Student: The target is an HTH cro/C1-type domain-containing protein from the Terrabacteria group. Where does our minibinder sit on it?

Target: MSAVLPRSATLVSAAALIRDARLRAELTQVQLAVRAGVTQSVISTYENGRREPSLAALQRLLLAAGFTTAIDLQPIEDPPPLRERVASVRQDLTAIVHRYGGRNPRLFGSVARGEDGPSSDVDLMVDLDPGLGIFALMRIQDAAEQLLGVRVDVVDAAGMGIDAVRDAVPL

Starting binder: PSLEDVERIFEEVIELAAERFGEEGGEIVEDLYKRYRRVPEKNQHFLEAMTEEELRAVIAREMAEELERQLS

Computed backbone of the complex, before any changes:
């Protein structure tokens, strides 16, 4: 089933489009109104957001300002595999680890094995500097989650078995 | 201590921060708690190895540092 639509970052404001088109055409509201066959009050009401134009009304106003419109439906693309997303931020992620007293970040778990799915967590193993404990790990975890936008579990390599440490994949 | 103990202690500390530093102080400590309320299972042994007194001391230090950073 389809993904949830983004809320604000991709929505286009009709008010902003009308104002932008009018100003790029170097027109006053009155001049645009005359060209579009409406009153200046209609233009003002749309540009201040008090009323939303229909799609047809919007297209007519933009055309009157000298702009054609094209609406192209794009399917929402699946995100890249999580391992690729981690690789794309490798330097920033390593810097986060170093900032909070960790060293030698490496992946383990499903992402390291290439078995990650859409809801997989990123499992990150680090070596902690002496004297640091759980709160250092949680600082790294919080910052890594902010960077990646997915759940990240950060664990101390010292608490892991030798096989897990050996099989972990460096960033 | 358990994650339930961490939550209980933070609830107390949030209330104290709000009393001492106002609503902003309480909000800062509440945000600090959100950073630490999820501890991966593989790391929970760190909490289990601490006494409650040690946990309170670490939380107090983290709180003081964060309040100083944001309210200074």
């Amino acid at each position: 089933m389809s993904a949830v639509l983004p809320r604000s970052a991709t929505l286009v404001s009709a008010a902003a489009l009308i104002r932008d088109a009018r100003l790029r055409a170097e027109l006053t509201q009155v001049q645009l109104a005359v060209r579009a066959g409406v009153t200046q009050s209609v233009i003002s009401t749309y540009e201040n957001g008090r009323r939303e134009p229909s799609l047809a009304a919007l297209q007519r106003l933009l055309l009157a300002a000298g702009f054609t419109t094209a609406i192209d439906l794009q399917p929402i693309e699946d995100p890249p595999p999580l391992r690729e997303r981690v690789a794309s931020v490798r330097q920033d992620l390593t810097a986060i680890v170093h900032r909070y007293g960790g060293r030698n970040p490496r992946l383990f778990g499903s992402v390291a094995r290439g078995e990650d799915g859409p809801s997989s967590d990123v499992d990150l193993m680090v070596d902690l500097d002496p004297g640091l404990g759980i709160f250092a790990l949680m600082r790294i975890q919080d910052a890594a989650e902010q960077l990646l936008g997915v759940r990240v579990d950060v664990v101390d390599a010292a608490g892991m078995g030798i096989d897990a440490v050996r099989d972990a994949v460096p960033l | 201590p358990s994650l339930e103990d961490v939550e209980r202690i933070f609830e107390e500390v949030i209330e104290l921060a709000a009393e001492r530093f106002g609503e902003e102080g309480g909000e800062i400590v509440e945000d600090l708690y959100k950073r630490y309320r999820r501890v991966p299972e593989k790391n929970q042994h760190f909490l289990e190895a601490m006494t409650e007194e040690e946990l309170r001391a670490v939380i107090a230090r983290e709180m003081a540092e964060e309040l100083e950073r944001q309210l200074s």

Tutor: It covers a hydrophobic patch, I134, F135, L137 and M138, bordered by charged residues and the strand from V152 to D156. Numbers above 72 always belong to the target, and every replacement is in the binder. All structures and outcomes here are computed predictions, not measurements. Each trial is compared with the baseline, the best design so far.

Student: What does Y36S/F46M do?

Tutor: Predicted binding is essentially unchanged, so the start remains the baseline. S36 gives up tyrosine's contacts with F135 and R139, while M46 still meets I134 and L137. Their separate effects are unclear.

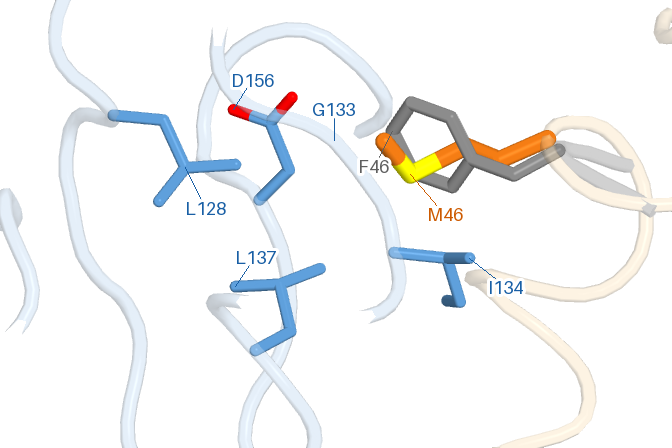
F46M near target G133, I134 and L137, with the old side chain gray, the new orange and target residues blue. Each close-up shows one of several predicted models, with close polar atoms joined by dashes; some don't hold up in repeat predictions, and the text doesn't count them.

Student: And E62D?

Tutor: The modelled interaction gets weaker. Binder E62 lies against F135 and forms a salt bridge with R139. Aspartate may be too short to do both, though the variant cannot be placed reliably.

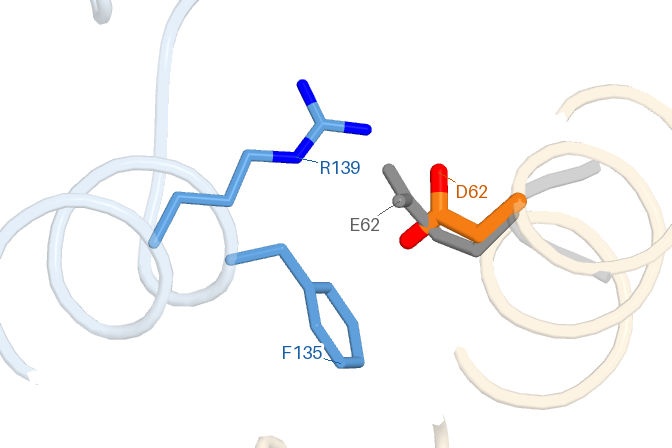
E62D overlaid on the earlier pose, beside target F135 and R139.

Student: What about V39W?

Tutor: It is predicted to be harmful. Valine touches I134, and the much larger tryptophan probably crowds that patch, but no dependable arrangement emerges.

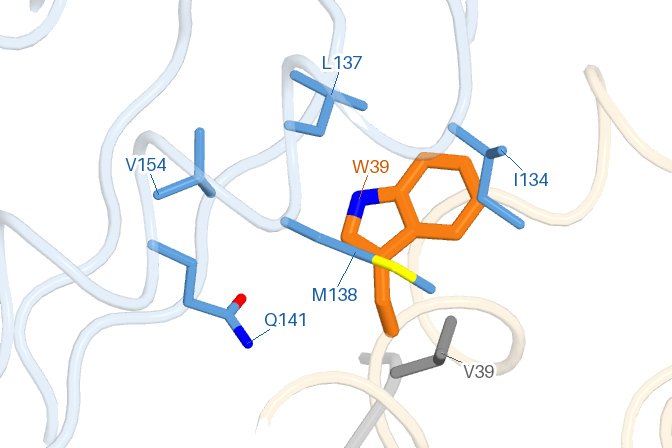
V39W with target I134, L137 and M138.

Student: How does F46P/E62R fare?

Tutor: Predicted binding is reduced, and the geometry is uncertain. Proline could distort the helix facing I134 and L137, while arginine puts a positive charge where glutamate pairs with R139. Either could be responsible.

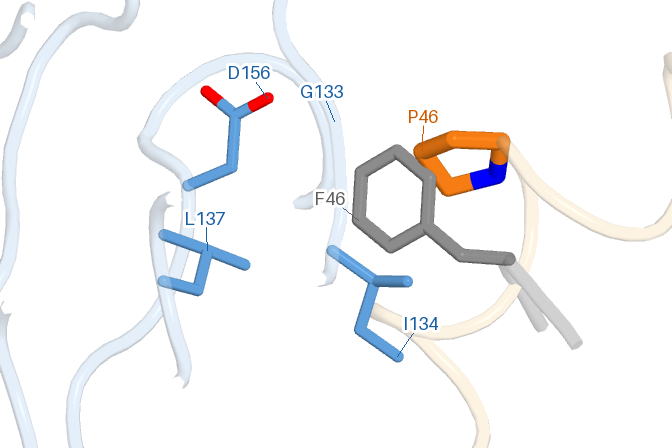
F46P near target I134, L137 and D156.

Student: What happens with R35M?

Tutor: It is predicted to be tolerated, but is not kept. Methionine loses the salt bridge to D142 yet rests against R139 and D142, which may compensate.

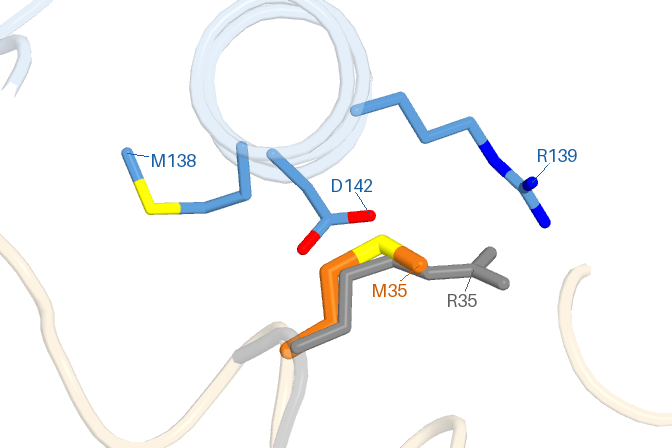
R35M beside target M138, R139 and D142.

Student: And R38Y?

Tutor: This is predicted to be severely damaging. Binder R38 forms salt bridges with E145 and D153 and a hydrogen bond to the V152 backbone. Tyrosine's placement is unresolved, but a neutral ring presumably cannot reproduce that network.

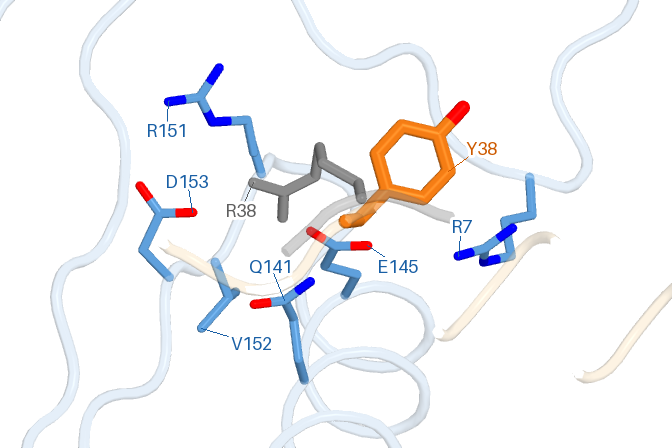
R38Y among target E145, R151, V152 and D153.

Student: What about N43L/I59N?

Tutor: The modelled interaction gets much weaker, with no trustworthy structure. Leucine's side chain cannot make asparagine's hydrogen bond to the V154 backbone. Binder I59 only grazes F135, but a polar residue there might disturb the fold, so both are suspects.

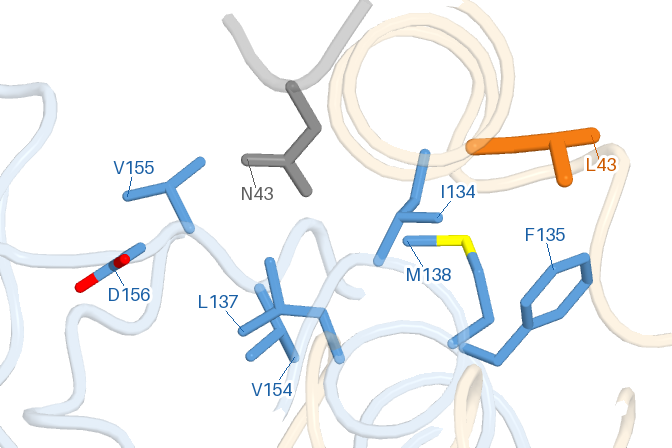
N43L overlaid on the earlier pose, near target V154, V155 and D156.

Student: How does Y36I do?

Tutor: It is predicted to be harmless, and the baseline stays. Isoleucine retains contact with F135 and M138 without the hydrogen bond to R139, suggesting that bond is dispensable.

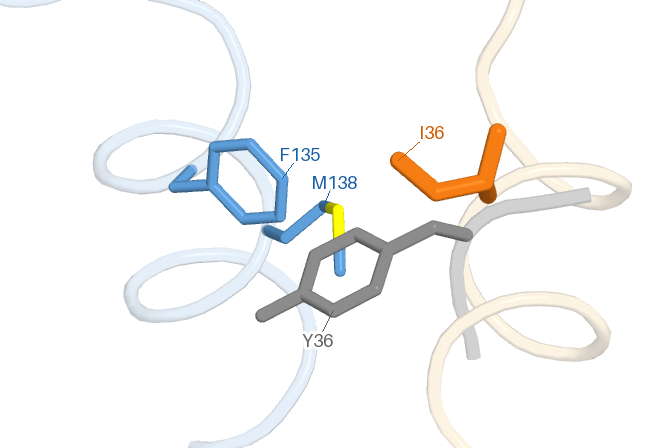
Y36I beside target F135 and M138, with the old binder overlaid on the new pose.

Student: And E62Y?

Tutor: Predicted binding is reduced. No reliable pose shows why, but tyrosine cannot form the salt bridge to R139. Together with E62D, this suggests that both charge and reach matter.

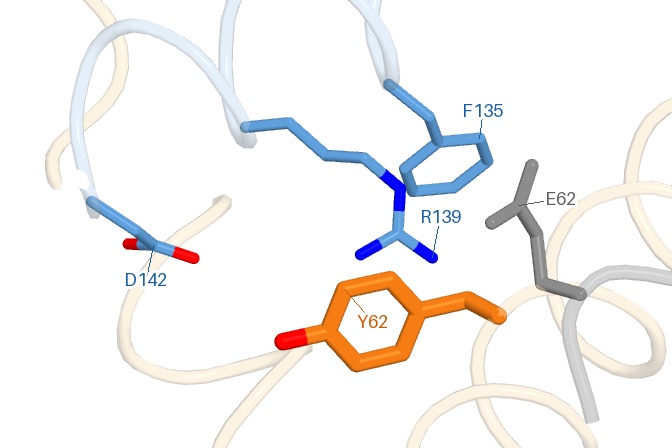
E62Y near target F135, R139 and D142.

Student: What does R38D/F46L do?

Tutor: Predicted binding is improved, making this the baseline. D38 trades arginine's network for a salt bridge with R151. L46 keeps phenylalanine's partners and adds G133, while the binder shifts and its V39 gains L137 and M138. This trial alone cannot assign the credit.

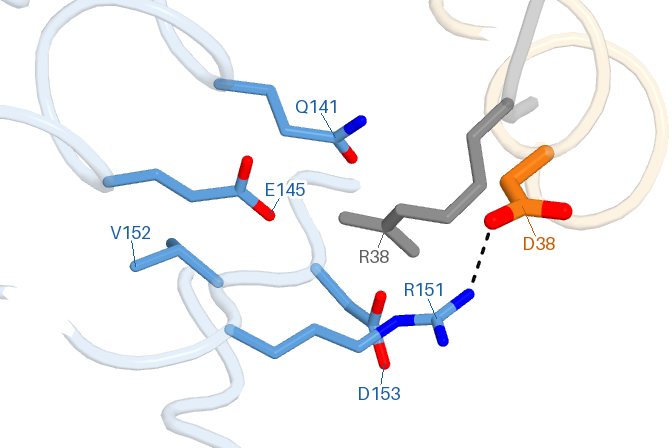
R38D among target E145, R151 and D153.

Student: What about H45M/L46N?

Tutor: The pair is predicted to be very harmful, and its placement is uncertain. It removes histidine's hydrogen bond to D156 and puts a polar amide where leucine meets I134 and L137. Both changes could contribute.

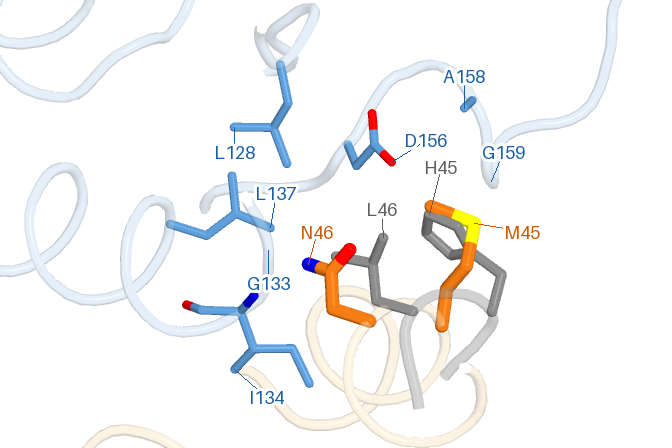
H45M/L46N near target I134, L137, D156 and G159.

Student: And S2G/D38R?

Tutor: The modelled interaction gets much stronger, and both replacements enter the baseline. Binder position 2 makes no lasting target contact, whereas R38 regains E145, D153 and the V152 backbone. That network probably outweighs repulsion from R151, although S2G is not tested alone. By inference, F46L drives the earlier gain.

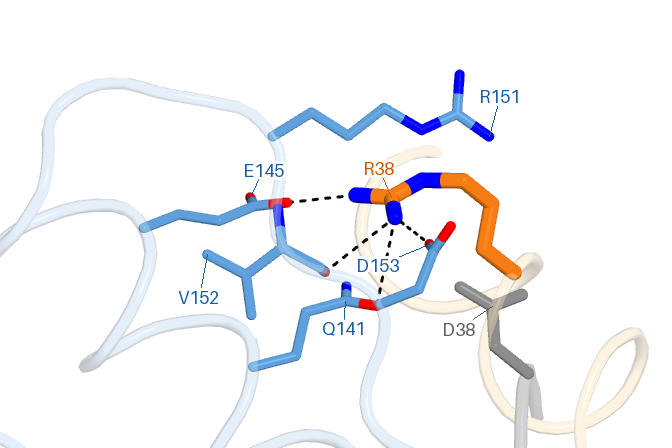
D38R among target E145, R151, V152 and D153.

Student: How does L71F fare?

Tutor: Predicted binding is about the same, so leucine stays. Neither side chain engages the target consistently.

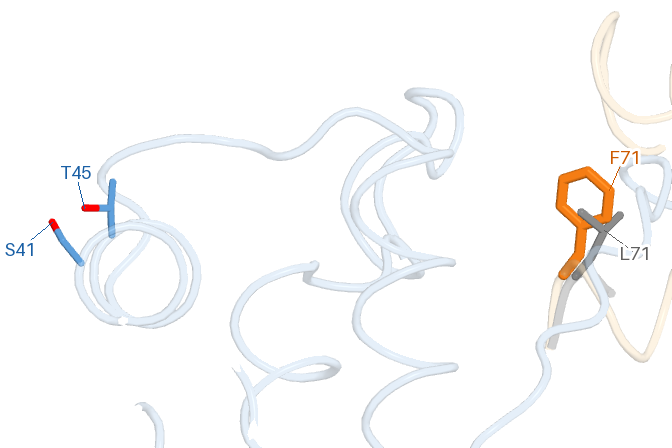
L71F with target S41 and T45.

Student: What happens with Y36E/K42E?

Tutor: Predicted binding is sharply reduced, and the binder shifts. E36 still touches F135 and M138, placing a charge against nonpolar groups. E42 meets V155 and M160 but loses lysine's salt bridge to D153. Extra acids may also suit nearby D142 and D153 poorly.

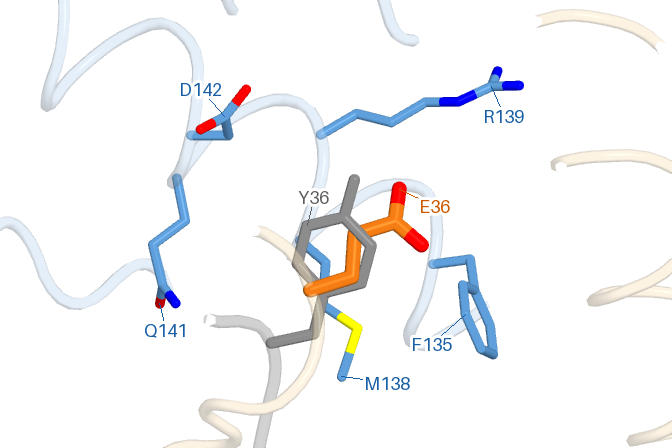
Y36E near target F135, M138 and D142.

Student: And V39Q/L71Y?

Tutor: This is predicted to be highly damaging. Q39 gains a hydrogen bond to Q141 but loses L137, and in the shifted pose binder R38 lets go of the V152 backbone. Position 71 still has no stable target partner, so glutamine in the hydrophobic patch is the likelier cause.

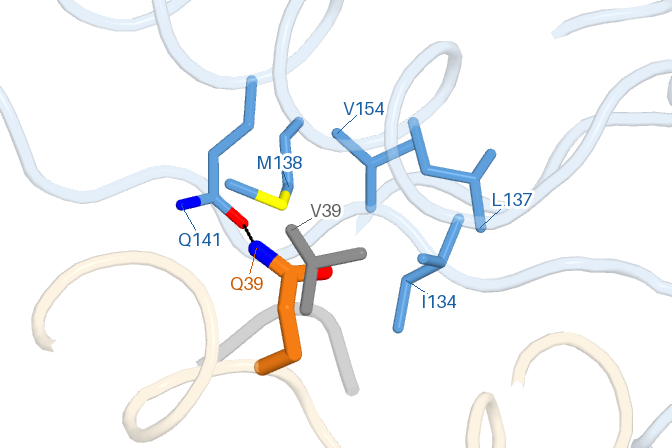
V39Q among target I134, L137, M138 and Q141.

Student: What about E27I/R35M?

Tutor: The modelled interaction gets far weaker. M35 lies against M138 and R139, losing the D142 salt bridge and a backbone hydrogen bond to Q141 as the binder moves. Binder position 27 has no regular target contact. Since R35M alone is tolerated in the starting design, the cause could be E27I, the different baseline or their combination.

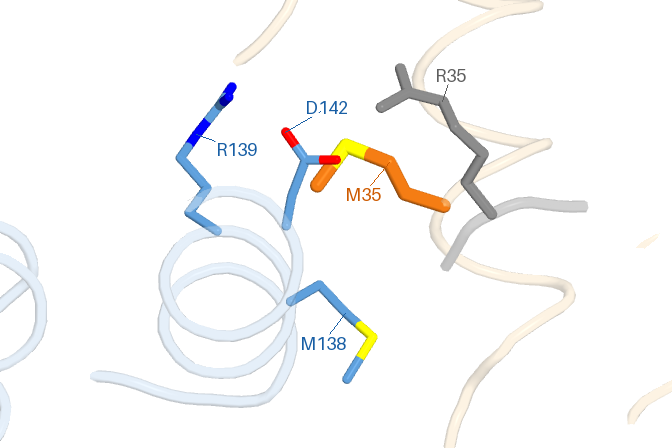
R35M beside target M138, R139 and D142.

Student: How does M63I/E66R do?

Tutor: Predicted binding is reduced. R66 gains a salt bridge to D142, but binder positions 63 and 59 both lose contact with F135. The lost packing may outweigh the new charge pair.

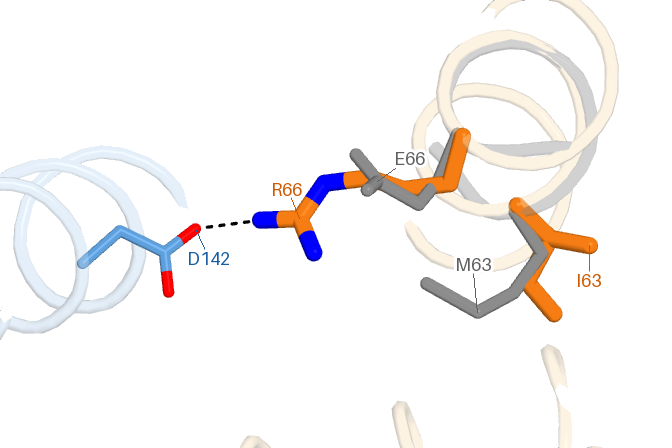
M63I/E66R with target D142, the old binder overlaid on the new pose.

Student: And P40A?

Tutor: It is predicted to be advantageous and joins the baseline. Proline touches M138, whereas alanine meets I134. Binder L32 gains F135 and M138, and binder R35 also reaches M138, though some other contacts disappear. Alanine suits a helix better than proline, which may let this segment settle against the patch.

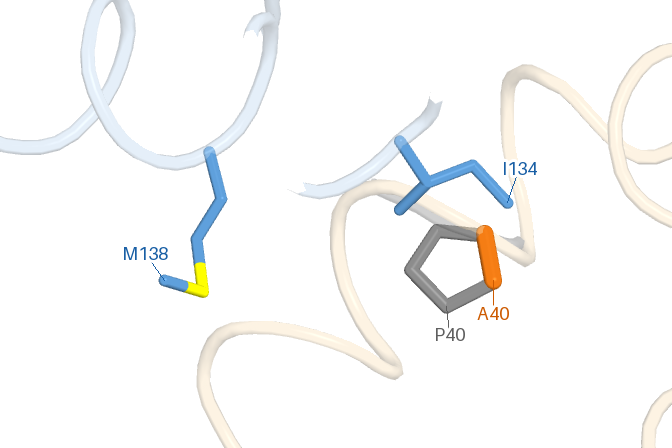
P40A beside target I134 and M138.

Student: Which design is best overall?

Tutor: The one carrying S2G/P40A/F46L. Its predicted binding is greatly improved over the start, and its interface is modelled with confidence.

Final binder: PGLEDVERIFEEVIELAAERFGEEGGEIVEDLYKRYRRVAEKNQHLLEAMTEEELRAVIAREMAEELERQLS

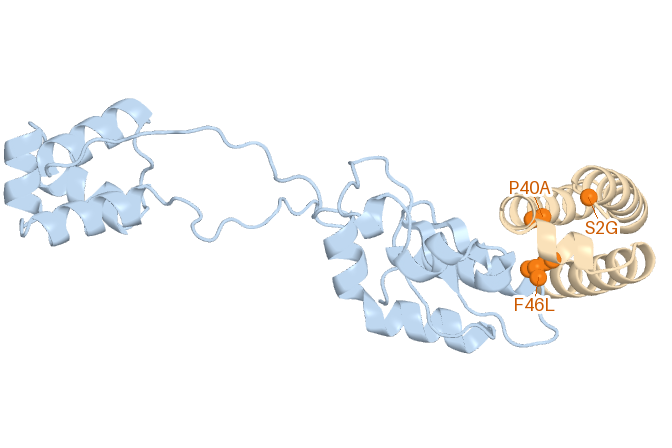
The final complex, with the target pale blue, the binder pale orange and side chains differing from the start as orange spheres.

Student: So what does this target want from a binder?

Tutor: The predictions favor modestly sized nonpolar side chains around target I134, L137 and M138, supplied by binder V39, A40 and L46. Target F135 is covered by binder L32, Y36, V58 and I59, with some latitude at position 36.

Around that core, they favor binder R38 for E145 and D153, and the full length of binder E62 for R139. Binder R35 and K42 add salt bridges to D142 and D153, while binder N43 and H45 form hydrogen bonds with the strand, though evidence for needing these comes only from paired replacements.

They argue against bulk at 39, tyrosine or aspartate at 38, and shortening or removing the acid at 62. Less certainly, they disfavor polar side chains at 39 and 46, proline at 46, and acids at 36 and 42.